Scientist: The target is the tRNA threonylcarbamoyladenosine biosynthesis protein TsaE from Flavobacteriales: MYSYKAHTVDDLIKPAKKIVSLINDHSIFTFKGDMGSGKTTLIGVVCKLLETEPASSPTYAIINSYKSTKIGDVFHFDCYRLNNQNEAIESGLDEIIYSGSPCFIEWADKIQNLLPNKFVEVKIEPHNTYRTITITL

The starting binder is a nanobody, numbered sequentially along its chain: QVQLQESGGGLVQAGGSLRLSCAASGTTVSRYLMGWYRQAPGKQREWVAGILSSGSTMYADFVKGRFTISRDNAKNTVFLQMNSLKPEDTAVYYCNRDDLFKDPDYDPWGKGTQVTVSS

The two are predicted to dock like this:
Amino acid sequence: MYSYKAHTVDDLIKPAKKIVSLINDHSIFTFKGDMGSGKTTLIGVVCKLLETEPASSPTYAIINSYKSTKIGDVFHFDCYRLNNQNEAIESGLDEIIYSGSPCFIEWADKIQNLLPNKFVEVKIEPHNTYRTITITL
Amino acid sequence: QVQLQESGGGLVQAGGSLRLSCAASGTTVSRYLMGWYRQAPGKQREWVAGILSSGSTMYADFVKGRFTISRDNAKNTVFLQMNSLKPEDTAVYYCNRDDLFKDPDYDPWGKGTQVTVSS
């Protein structure tokens, strides 16, 4: 378990680098935290470090596909608006989750039954003047 | 064996400029995330700027618009151009190599170069 304190967006570089270092051993990364806690921002720093480009325009708002010159396909799931797990399966999330490509998943409790046993949980907890980022393998 | 040598620091008046250099041996700067960090007395080391293998750059908000990171691949050297310097920029400046897909705590730090900005 790794823990980081972030007062500003600049402090996200350290936890983002740690997440990138885990990609060789893990493909599924869940991001847990309230709306506005910084989940999407942290994923953005990770994607910047991986030098990603959008792979295609999303057909559904849930799945964002990217290409990284360093590691190939990268996926960002935003499950916030997902109504049920059948909708996730119809969108192809289950196939992508088990593809071996890195998946950065916001609101993963919506698809808990689709997740593998082995995944990395990234938890962002707000405080008055900072956030705590906890990475649990 | 990776070695990083920072240079170019010194004493400068507020509003002035300095250019820092990081000469590398035992590694190729263009293959890694190269970064500049700084540490003022009694404070934690903080990230300043980074340059990715593609040449894409990243900056901390507190230096945005004032500092420019660059590299010369033929000289195996990374630079930090610091303009509009403020007394708050006073610190020892370090460069660091990061192999993104390995533990970030593994790579060595250089000795740094002192930057002192007088008011």

Colleague: All the structures and binding outcomes here are computed predictions, not measurements.

Scientist: The first round changes the binder's phenylalanine 101 to aspartate and proline 104 to tyrosine, both in CDR3. What happens?

Colleague: The design ranks far worse than the start. Phe101 lies against the target's Val20, Leu50, Lys70 and Ile71, and Pro104 against its Lys17. The variant has no reliable pose, so its contacts are unknown. A charge probably suits that greasy patch poorly, though either change could be responsible.

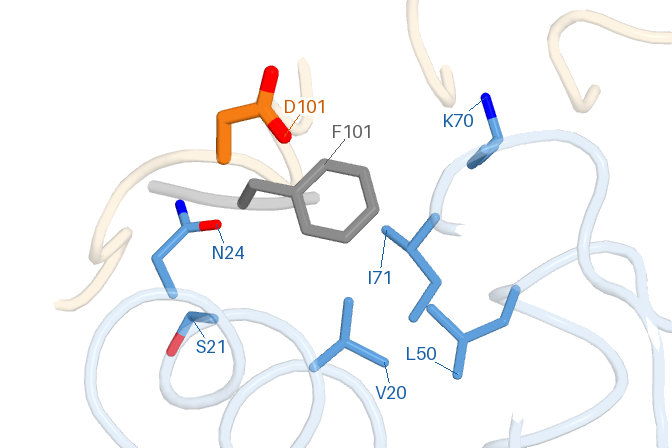
Phenylalanine 101 to aspartate, with the old side chain gray, the new one orange, and target residues including Val20, Leu50 and Ile71 blue. The close-ups each come from a single predicted structure, whose polar contacts are dashed; the text goes by what most predictions agree on, which may be fewer bonds.

Scientist: What about arginine 31 to tyrosine in CDR1, with serine 54 to aspartate in CDR2?

Colleague: Predicted affinity falls sharply. Arg31 has no stable contact, while Ser54 hydrogen bonds to the target's Glu51 through both backbone and side chain. The variant cannot be placed with confidence, but aspartate beside glutamate suggests charge repulsion.

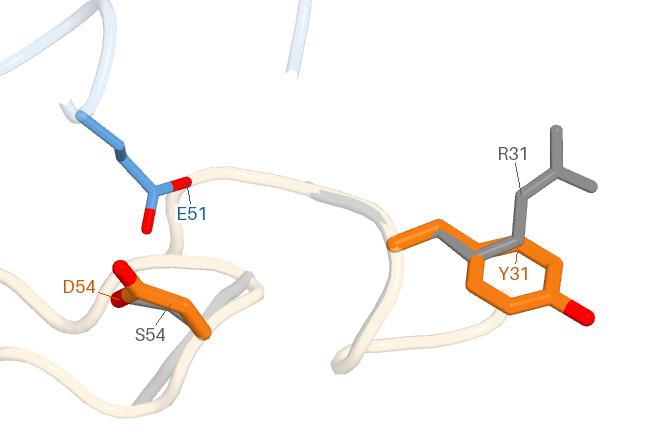
Serine 54 to aspartate and arginine 31 to tyrosine, overlaid on the earlier pose, with target Glu51.

Scientist: And leucine 33 to glutamate in CDR1, with leucine 52 to lysine in CDR2?

Colleague: That ranks far below the start. Leu33 only grazes the target's Lys17 and Leu49, and Leu52 rests on its Leu49 and Glu51. No dependable pose emerges, perhaps because both changes bring charge near the nonpolar Leu49.

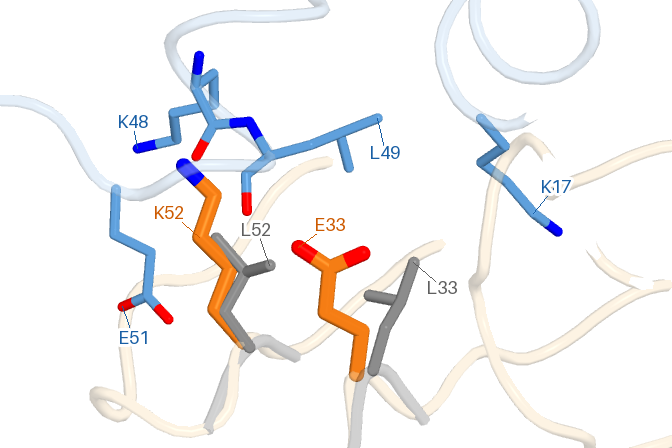
Leucine 52 to lysine and leucine 33 to glutamate, overlaid on the earlier pose, with target Lys17, Leu49 and Glu51.

Scientist: How do leucine 100 to isoleucine and proline 104 to aspartate fare in CDR3?

Colleague: The modelled interface deteriorates. Leu100 touches the target's Leu49 and shares a backbone hydrogen bond with its Ser21, while Pro104 meets its Lys17. The new contacts are uncertain. Branching nearer the backbone, or losing proline's rigidity, might unsettle the loop.

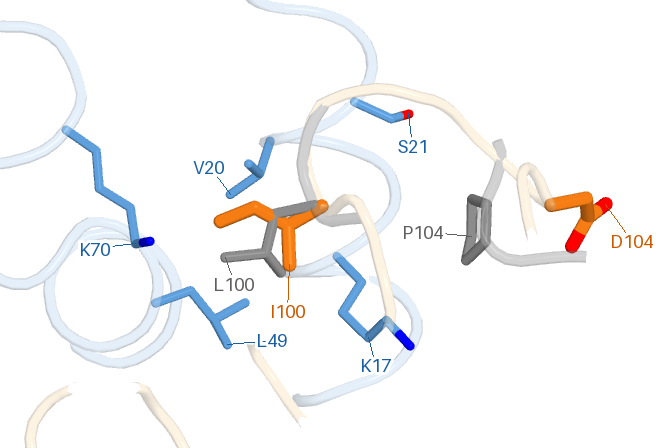
Leucine 100 to isoleucine and proline 104 to aspartate, with target Lys17, Ser21 and Leu49.

Scientist: What comes of serine 53 to isoleucine in CDR2, with phenylalanine 101 to methionine?

Colleague: It ranks worse than the start, and its placement is unclear. Isoleucine's side chain cannot make Ser53's hydrogen bonds to the target's Glu51 and Lys70. Methionine is hydrophobic, but may cover the target's Val20 and Leu50 less well than a ring. The two effects cannot be separated.

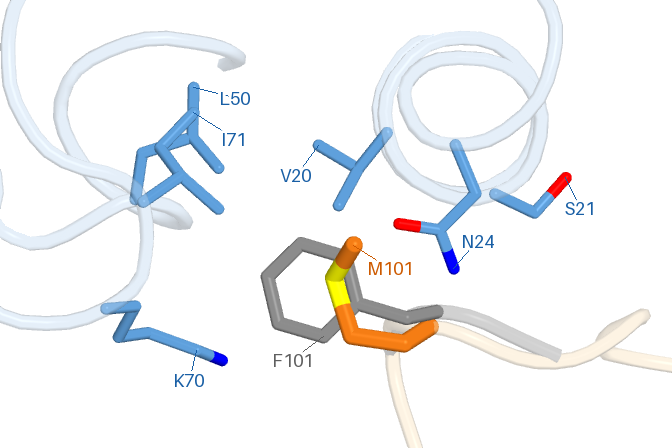
Phenylalanine 101 to methionine, with target Val20, Leu50, Lys70 and Ile71.

Scientist: Suppose CDR2 takes leucine 52 to phenylalanine and serine 54 to aspartate?

Colleague: Predicted affinity falls steeply. Both original residues contact the target's Glu51, and the variant has no trustworthy pose. The ring's bulk or the acid's charge could be the obstacle.

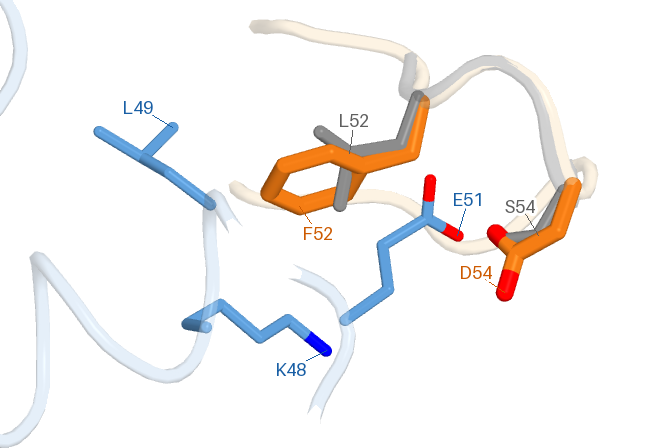
Leucine 52 to phenylalanine and serine 54 to aspartate, overlaid on the earlier pose, with target Lys48, Leu49 and Glu51.

Scientist: And leucine 52 to phenylalanine with serine 53 to proline?

Colleague: This ranks better and becomes the incumbent, so both changes carry forward. Phe52 keeps the packing against the target's Leu49 and Glu51, and the binder's Leu100 gains contact with target Val20. Pro53 gives up serine's hydrogen bonds and has no lasting contact, while Ser54 loses its backbone bond to Glu51.

A broader side chain and a stiffer loop may outweigh those losses, though neither change is isolated. Since Phe52 is accepted here, Asp54 looks the likelier problem in the previous round.

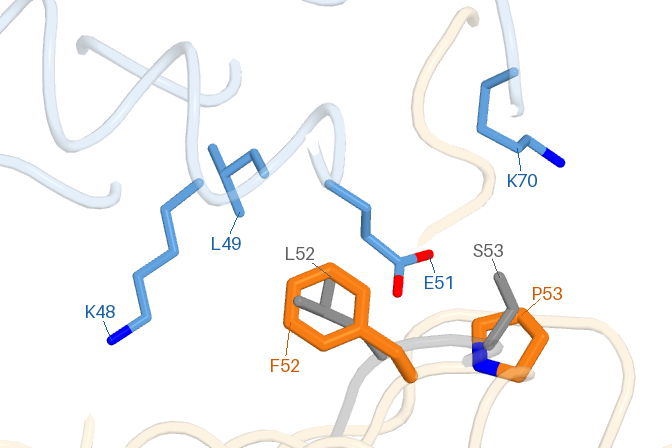
Leucine 52 to phenylalanine and serine 53 to proline, with target Leu49, Glu51 and Lys70.

Scientist: On that incumbent, what do aspartate 98 to glutamate and leucine 100 to valine do in CDR3?

Colleague: The modelled interface deteriorates badly. Asp98 forms a salt bridge with the target's Lys17, and Leu100 leans on its Val20. The variant's contacts cannot be established. Both changes preserve chemical character, so length or shape probably matters.

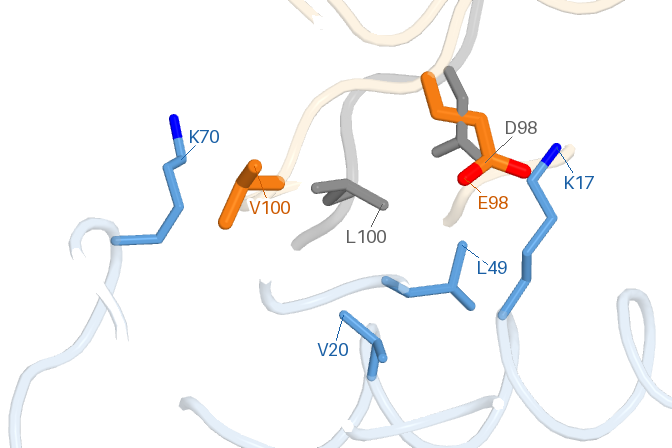
Leucine 100 to valine and aspartate 98 to glutamate, overlaid on the earlier pose, with target Lys17, Val20 and Leu49.

Scientist: What about proline 53 to tyrosine with phenylalanine 101 to aspartate?

Colleague: It ranks far worse than the incumbent, without a convincing pose. Pro53 has no regular contact to lose, though it may shape CDR2. Asp101 again removes the ring from the target's Val20, Leu50 and Ile71, a plausible cause shared with the first round.

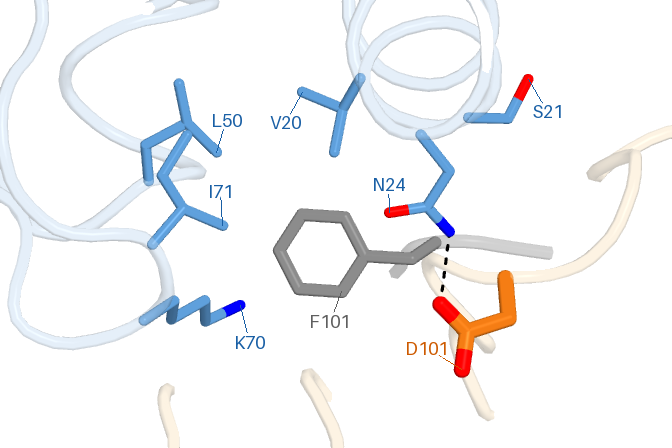
Phenylalanine 101 to aspartate, with target Val20, Leu50, Lys70 and Ile71.

Scientist: And arginine 31 to lysine, with tyrosine 106 to aspartate in CDR3?

Colleague: Predicted affinity is essentially unchanged, and the incumbent stays. Neither position engages the target consistently before or after, which may explain the tolerance.

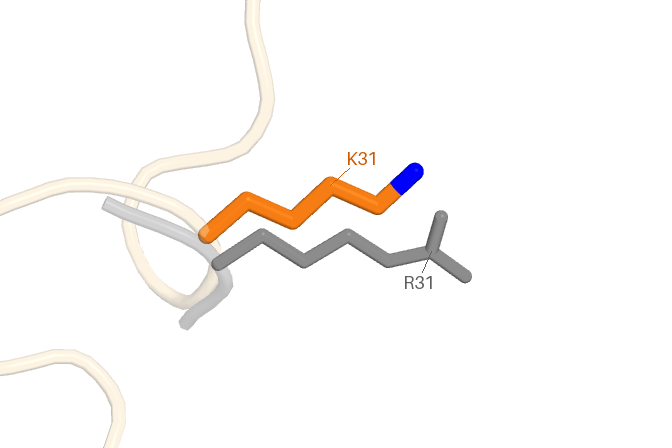
Arginine 31 to lysine, with no target residue near enough to draw.

Scientist: How does methionine 58 to leucine in CDR2 fare with leucine 100 to valine?

Colleague: The pair ranks far worse. Met58 sits against the target's Lys48 and Leu49, and Leu100 against its Val20, but the variant's position is unresolved. Valine now figures in two large setbacks and may be too short, although Leu58 could contribute here.

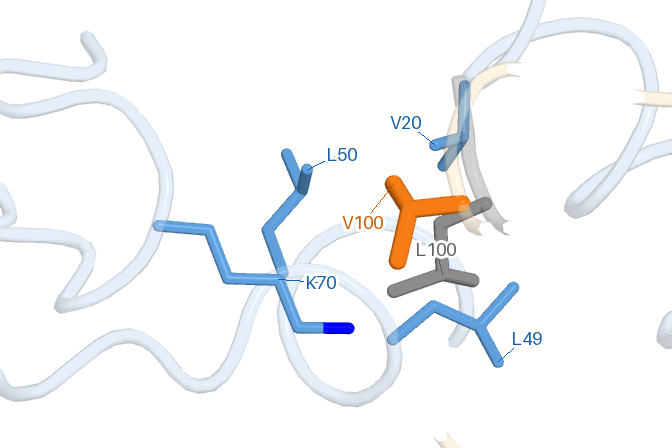
Leucine 100 to valine, with target Val20, Leu49, Leu50 and Lys70.

Scientist: What follows from serine 54 to aspartate and phenylalanine 101 to glycine?

Colleague: A large fall in predicted affinity, with no settled pose. Ser54's hydrogen bond partner, the target's Glu51, would face another acid, and glycine leaves no side chain to cover the target's hydrophobic patch. Either might be enough.

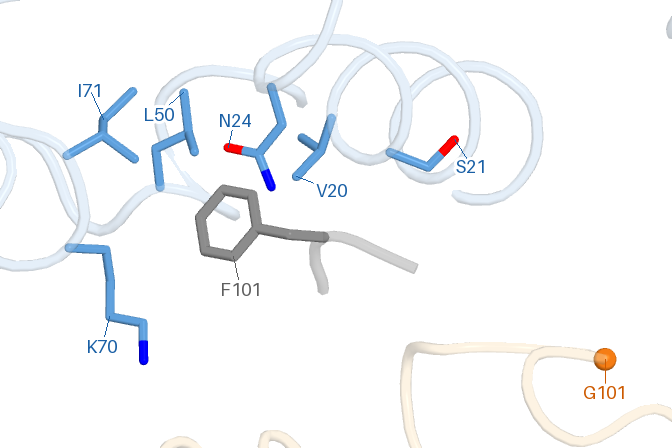
Phenylalanine 101 to glycine, overlaid on the earlier pose, with target Val20, Leu50 and Ile71.

Scientist: And arginine 31 to lysine with aspartate 98 to serine?

Colleague: The modelled interface improves greatly, and both changes pass into the new incumbent. Position 31 still has no stable contact. At 98, packing and a salt bridge with the target's Lys17 give way to a hydrogen bond with the same lysine.

Lys31 was part of a neutral round, so Ser98 is the likelier cause, though it is never tried alone. A small hydroxyl may fit more easily beside Lys17, but the contacts do not explain the size of the gain.

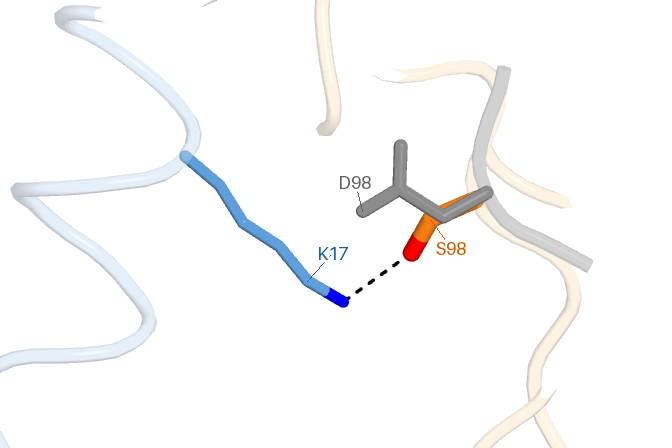
Aspartate 98 to serine, with target Lys17.

Scientist: From there, what about aspartate 103 to lysine and aspartate 107 to histidine in CDR3?

Colleague: That ranks far below the incumbent. Asp103 makes a salt bridge with the target's Lys18, while Asp107 just brushes its Lys17. The new arrangement is uncertain, but reversing the charge at 103 would plausibly turn attraction into repulsion.

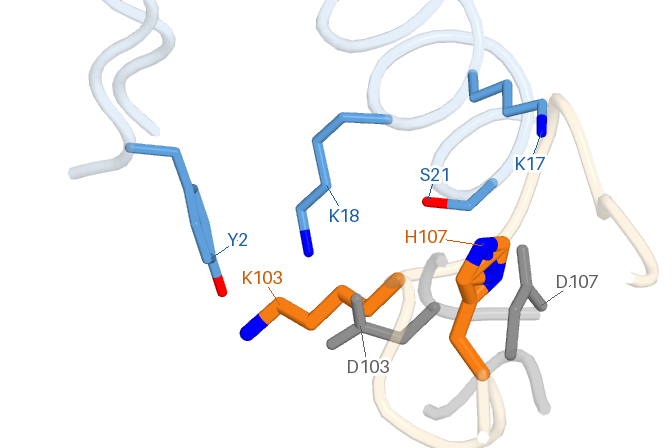
Aspartate 103 to lysine and aspartate 107 to histidine, overlaid on the earlier pose, with target Lys17 and Lys18.

Scientist: And proline 104 to aspartate with aspartate 107 to threonine?

Colleague: Predicted affinity falls a long way, so the incumbent holds. Pro104 rests against the target's Lys17 and Lys18, and the variant gives no reliable contacts to compare. An acid might seem suited to those lysines, yet both rounds with Asp104 rank worse. Proline's shape may matter more, although each has a second change.

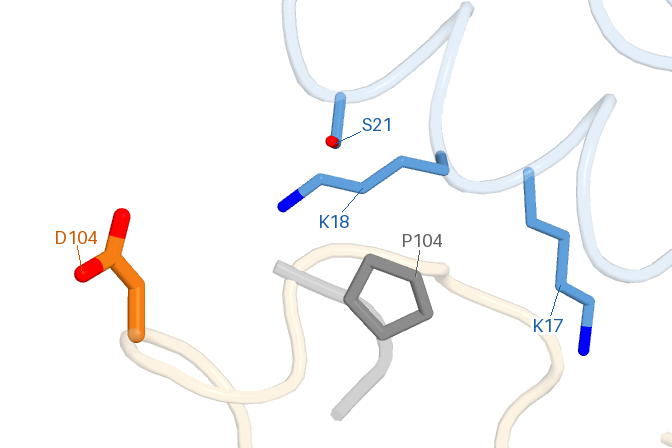
Proline 104 to aspartate, overlaid on the earlier pose, with target Lys17, Lys18 and Ser21.

Scientist: Which design ranks best overall?

Colleague: The one carrying Lys31, Phe52, Pro53 and Ser98, which ranks far better than the start and has a confidently predicted interface: QVQLQESGGGLVQAGGSLRLSCAASGTTVSKYLMGWYRQAPGKQREWVAGIFPSGSTMYADFVKGRFTISRDNAKNTVFLQMNSLKPEDTAVYYCNRSDLFKDPDYDPWGKGTQVTVSS

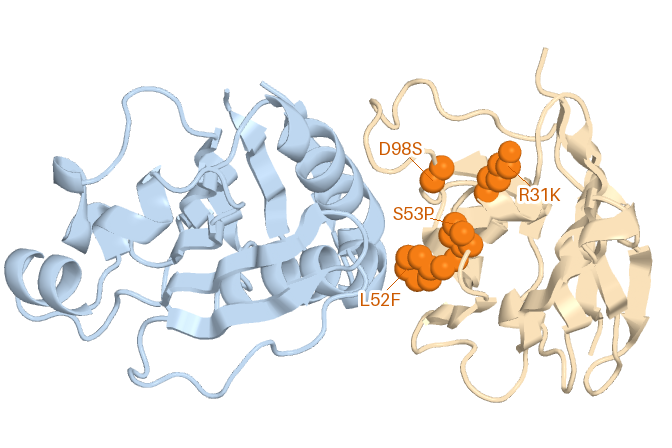
The final complex, with the target pale blue, the binder pale orange, and side chains that differ from the start as orange spheres.

Scientist: So what does this target want from a binder?

Colleague: The predictions favor hydrophobic packing bordered by polar contacts. The binder's Phe101 supplies a ring for the target's Val20, Leu50, Lys70 and Ile71. Leu100 reaches the target's Leu49 and Lys70 and bonds to its Ser21 backbone. In CDR2, aromatic Phe52, favored together with Pro53, covers target Leu49 and Glu51, and neutral Ser54 hydrogen bonds to that glutamate.

The target's Lys17 takes hydrogen bonds from uncharged binder residues: Tyr37, Asn96 and Ser98. Its Lys18 pairs with the binder's acidic Asp103, and Pro104 lies against both lysines. Framework contacts, such as Trp47 on target Ile13, are present but untested.

The predictions disfavor designs with an acid at binder position 54 or 104, a smaller or nonaromatic residue at 101, valine or isoleucine at 100, glutamate at 98, charges at 33 and 52, or lysine at 103. All of these come from paired changes, so the recurring patterns are the firmest guide: keep the ring at 101, leucine at 100, serine at 54 and proline at 104.